Client: The target is a histidine phosphatase family protein from Nocardia testacea: MIMIRHGATGDHARDDIQGPGGGPGLSPRGYRQALGVANRLVIGQEAISAVYSTPLTSAVQTARLIATALHLPLSYDLPAPDRTSHPDSVEPRSAEVRQMGECLERIIERHPGETVILVCHRASIIAAELYFRPAPLESATGAVDHAGITEWECVPVENPEPRLRRWQRLRHNDIAHRMFDALGE

My starting minibinder has 66 residues: SRERRMERLQRRNSRAFARVLAEQLGIDLDDDDDDGDGDDDDKRALFRELIITNMLMIYVNFFLFN

Backbone model:
Amino acid sequence: MIMIRHGATGDHARDDIQGPGGGPGLSPRGYRQALGVANRLVIGQEAISAVYSTPLTSAVQTARLIATALHLPLSYDLPAPDRTSHPDSVEPRSAEVRQMGECLERIIERHPGETVILVCHRASIIAAELYFRPAPLESATGAVDHAGITEWECVPVENPEPRLRRWQRLRHNDIAHRMFDALGE
Amino acid sequence: SRERRMERLQRRNSRAFARVLAEQLGIDLDDDDDDGDGDDDDKRALFRELIITNMLMIYVNFFLFN
């Protein structure tokens, strides 16, 4: 499971193409970031079967570039975090963690043995970490940069009795493809 | 064979990105009638920059991550 934070947003994001959930679109820097991650995924060796996005505009715009580059189906089934009051600085609520976790379980069951891409937000990536690895709050607050890749793998467990799968984070906030986004700054 | 795979990916990605990108920026690729709106000129300038940047990214990402 590959989780990607959408590209940077900006005031220049017009209502030309919007996600069904609304919100600001990608800035010029956000577009460069989205292109960077899309091209990196094309060159990767992984077998990827689908792209999922939240319905918010910046995620949809990022996800469409990725899905087009990989020739993959795209759906907008991921829950959107609360975008009205607490952007990037606020941790997700327990209800948002549960909602994200339940959505992830449904997606995983649709794609047994396959890799999927999830285009989402900082709060979404933190919610997934809290769901997979309930840990002290300070360990859940690592950096989550725009177009950063956070990857999880489902691993075999010694006791298959637990309903929840065990997950290992293969990488967190990988931004190696962002080398070109500074050119416009 | 590796070079041929890269060449096919470059061609597919260039066309695919161009169409999605134009749609998201509100640009009609077939429209030569520019009404002289300054905001529309900025969108077209951004589109051209992103197309060039995308082609450069394909080459660098191939050598960097391959």

Where do they meet?

Consultant: Two binder helices lie against the target's helical stretches from Pro28 to Ile43 and Val60 to Ala69, and a loop around Phe180. All structures and effects on binding here are computed predictions, not measurements.

Client: What does Glu49Ala do? Glu49, in the binder's second helix, forms a salt bridge with target Arg32.

Consultant: It is expected to hurt badly, and the complex cannot be modelled with confidence. Alanine has no charge to offer Arg32, which suggests that the bridge anchors the binder.

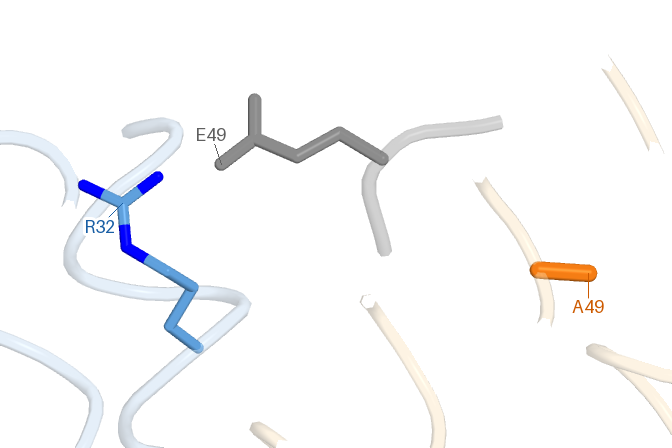
Glu49Ala overlaid on the earlier pose near target Arg32, with the old side chain gray, the new one orange and target residues blue. The close-ups each come from a single predicted structure, whose polar contacts are dashed; only those that persist from model to model count as bonds in the text.

Client: And Asn61Gln, on the same helix? The asparagine only grazes target Asn39, Arg40 and Ile43.

Consultant: Predicted affinity is higher, making this the best design so far. Glutamine hydrogen-bonds to the target backbone at Gly36 and Arg40 and rests against Arg40. Its extra methylene probably brings the amide within reach.

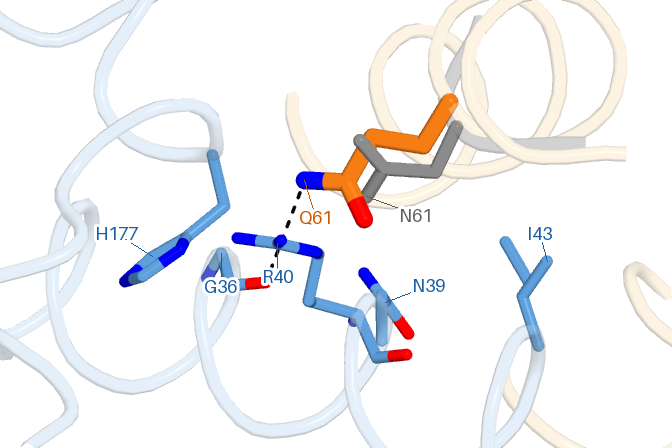
Asn61Gln with target Gly36, Asn39, Arg40, Ile43 and His177.

Client: Keeping that, what about Met57Phe? Binder Met57 sits among target Arg32, Leu35, Gly36 and Phe180.

Consultant: That is predicted to weaken binding sharply. The ring touches Phe180 and Asn39 but gives up Arg32, Leu35 and Gly36. It may be too bulky and rigid to follow methionine's path.

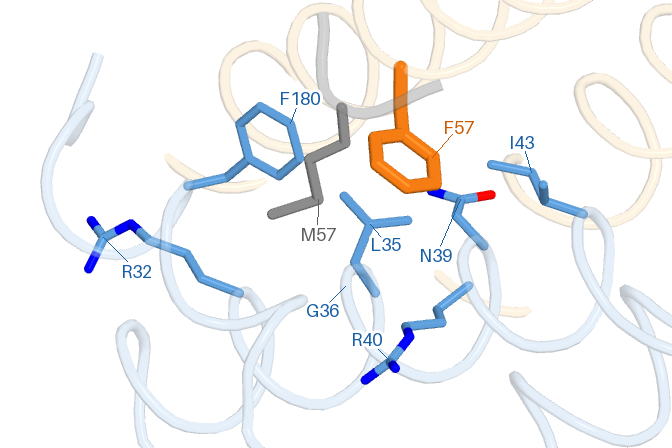
Met57Phe with target Arg32, Leu35, Gly36, Asn39 and Phe180.

Client: Suppose the same methionine becomes glutamine, Met57Gln?

Consultant: This is expected to help, and it joins Asn61Gln in the best design so far. Glutamine keeps the Leu35 contact and hydrogen-bonds to the target backbone at Arg32, Gly36 and Met179. Binder Gln61 also gains a bond to the backbone of target His177. The spot seems to suit a slender, flexible side chain whose polar tip can link helix and loop.

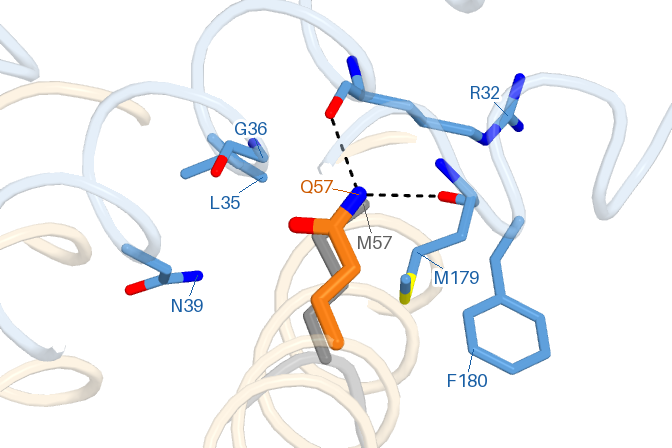
Met57Gln with target Arg32, Leu35, Gly36, Met179 and Phe180.

Client: Next door, binder Ile58 leans on target Asn39. How does Ile58Val fare?

Consultant: It is predicted to strengthen binding, so the best design so far now carries all three substitutions. Valine still touches Asn39, while Ala16 and Phe17 in the binder's first helix gain contacts with target Thr68. A smaller side chain may let the helices settle better, though the local contacts don't show why.

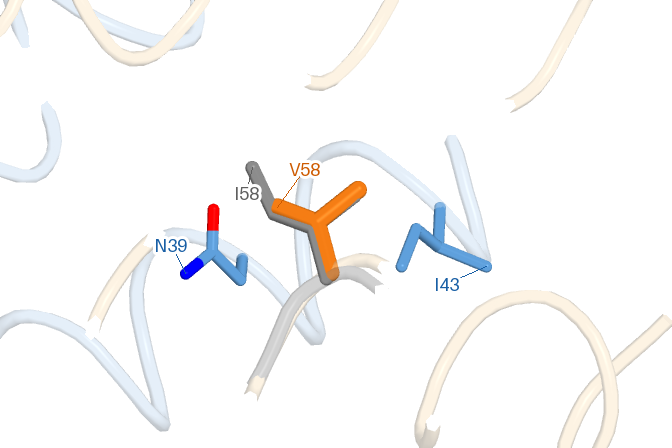
Ile58Val with target Asn39 and Ile43.

Client: What about Ala16Glu? That alanine lies against target Thr68, with a backbone hydrogen bond to it.

Consultant: Predicted affinity is much lower. Glutamate still touches Thr68, but the hydrogen bond goes, as does the one from binder Asn13 to target Asn39. A long, charged side chain probably prevents the helix from approaching so closely.

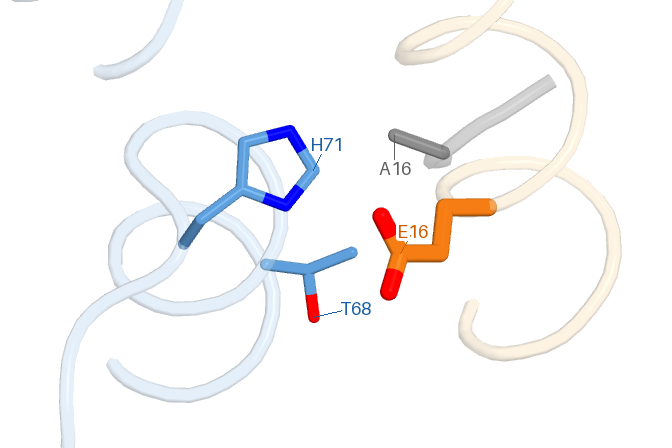
Ala16Glu with target Thr68 and His71.

Client: And Val60Ser? The binder's Val60, in the second helix, nestles against target Met179 and Phe180.

Consultant: It is expected to hurt considerably. Serine retains only Phe180, and binder Leu56 loses its contact with that ring. A small polar group is probably a poor cover for this greasy patch of loop.

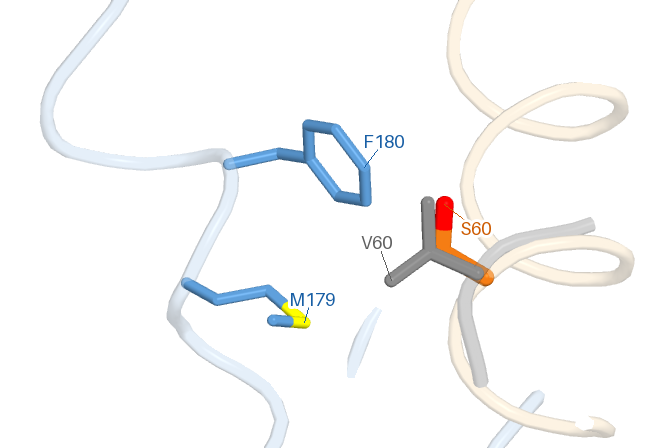
Val60Ser with target Met179 and Phe180.

Client: How about Ile51Met, on that helix too? Ile51 has no lasting contact with the target.

Consultant: Predicted affinity is about the same, so isoleucine stays. Methionine doesn't engage the target either, which probably explains the indifference.

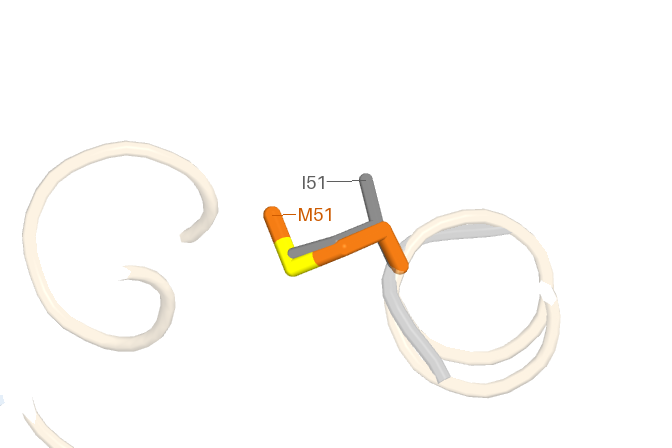
Ile51Met, with no target residue near enough to draw.

Client: In the first helix, Phe17 touches target Leu35, Ala38, Asn39, Leu65, Thr68 and Ala69. What does Phe17Ile do?

Consultant: It is predicted to weaken binding. Isoleucine holds on to Leu65, Thr68 and Ala69 but loses Leu35, Ala38 and Asn39. The ring apparently spans both target helices, whereas the shorter side chain reaches only one.

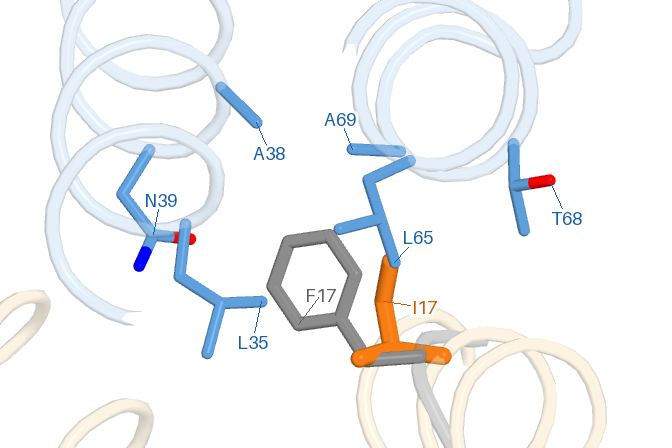
Phe17Ile with target Leu35, Ala38, Asn39, Leu65, Thr68 and Ala69.

Client: What of Gln10Ile, earlier in that helix? The glutamine makes no consistent target contact.

Consultant: That is expected to hurt. Isoleucine makes none either, yet binder Ala16 and Phe17 lose interactions with target Thr68, and binder Gln57 loses its bond to target Met179. Nothing at position 10 itself explains this, though a beta-branched residue might unsettle the helix.

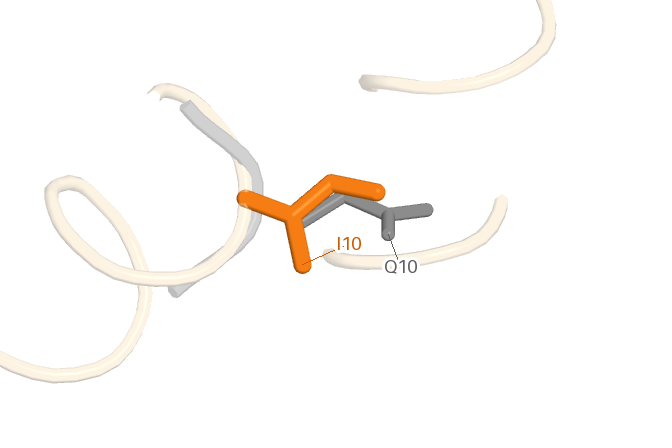
Gln10Ile, with no target residue close enough to show.

Client: And Phe62Tyr, in the second helix, where the ring just brushes target Ile43?

Consultant: No real change in binding is predicted, and phenylalanine is kept. Tyrosine brushes Ile43 in the same way, and its hydroxyl seems to find no partner.

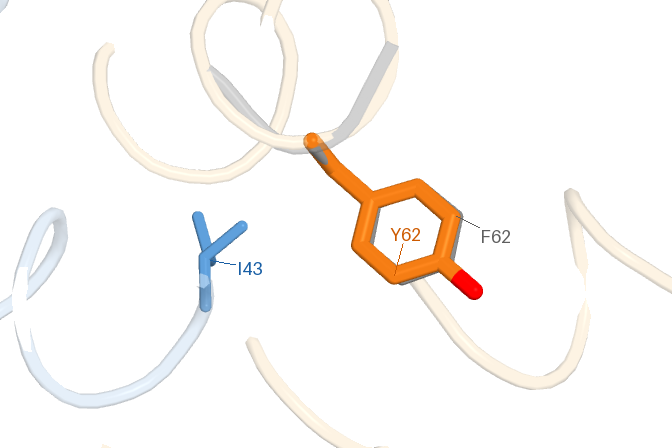
Phe62Tyr with target Ile43.

Client: Binder Thr53 rests against target Arg32. What happens with Thr53Met?

Consultant: Predicted affinity drops steeply. Methionine keeps Arg32 and adds target Leu35 and Phe180, but the binder's first helix loses contacts with target Ile43 and Thr68. The longer side chain may act as a wedge, gaining locally while displacing the rest.

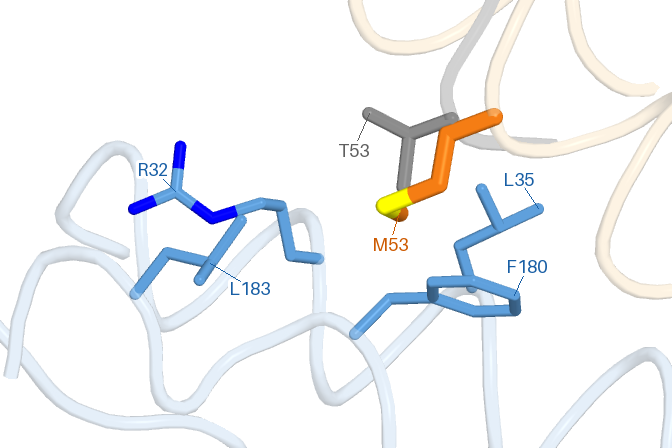
Thr53Met with target Arg32, Leu35, Phe180 and Leu183.

Client: How does Arg19Lys compare? Arg19, in the first helix, has no stable partner on the target.

Consultant: It is expected to make little difference, so arginine remains. Lysine preserves the positive charge and likewise stays out of the interface.

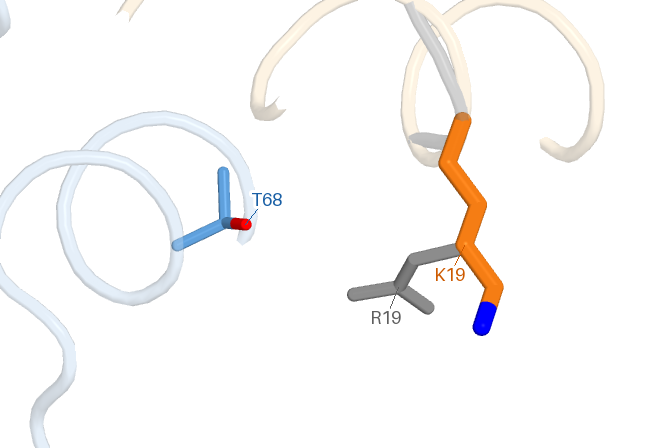
Arg19Lys with target Thr68.

Client: And Leu9Ala? Binder Leu9 sits against target Val42 and Ile43.

Consultant: Binding is predicted to weaken greatly. Alanine reaches neither residue, and binder Ala16 comes away from target Thr68. Leucine's hydrophobic bulk probably pins down this end of the first helix.

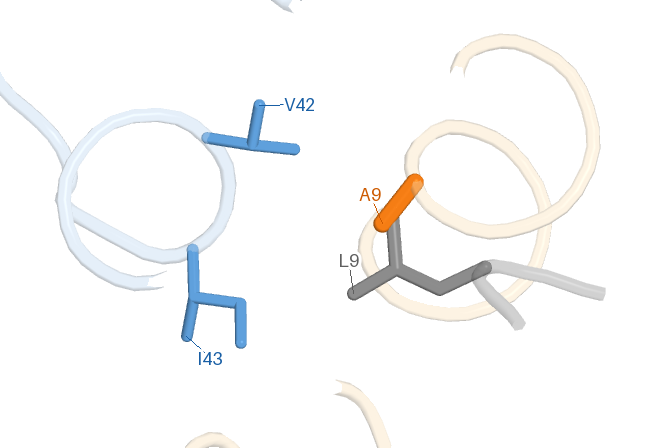
Leu9Ala with target Val42 and Ile43.

Client: What about Glu49Arg, at the binder glutamate that pairs with target Arg32?

Consultant: It is expected to hurt severely, and no reliable bound arrangement emerges. Arginine would set one positive charge against another. Since alanine fares badly too, the likely common cause is loss of the salt bridge.

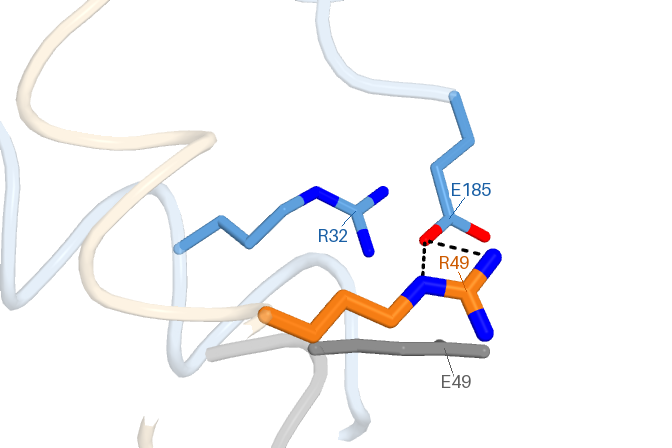
Glu49Arg overlaid on the earlier pose, with target Arg32 and Glu185.

Client: Which design comes out best overall?

Consultant: The one with Met57Gln, Ile58Val and Asn61Gln. Its predicted affinity is far higher than the starting design's, and its interface is modelled with confidence. Its sequence is: SRERRMERLQRRNSRAFARVLAEQLGIDLDDDDDDGDGDDDDKRALFRELIITNMLQVYVQFFLFN

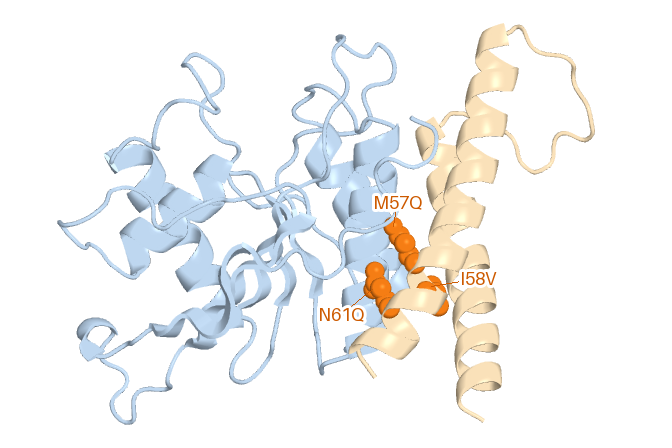
The whole final complex, with the target pale blue, the binder pale orange and side chains that differ from the start as orange spheres.

Client: So what does this target want from a binder?

Consultant: The predictions favor polar anchors on the binder's second helix: glutamate at 49 for target Arg32, and glutamines at 57 and 61 to hydrogen-bond with the backbone of the target's helix and loop. They also favor hydrophobic side chains of the right size: Leu9 against target Val42 and Ile43, Phe17 spanning target Leu35 and Leu65, and Val60 over target Met179 and Phe180. Compact residues do better at binder positions 16, 53 and 58, where alanine, threonine and valine are preferred.

They argue against removing or reversing the charge at 49, shrinking the side chains at 9, 17 or 60, and putting a ring at 57, glutamate at 16 or methionine at 53. Away from the core of the interface, conservative substitutions at 19, 51 and 62 look neutral, but isoleucine at 10 is best avoided even though it has no steady hold on the target.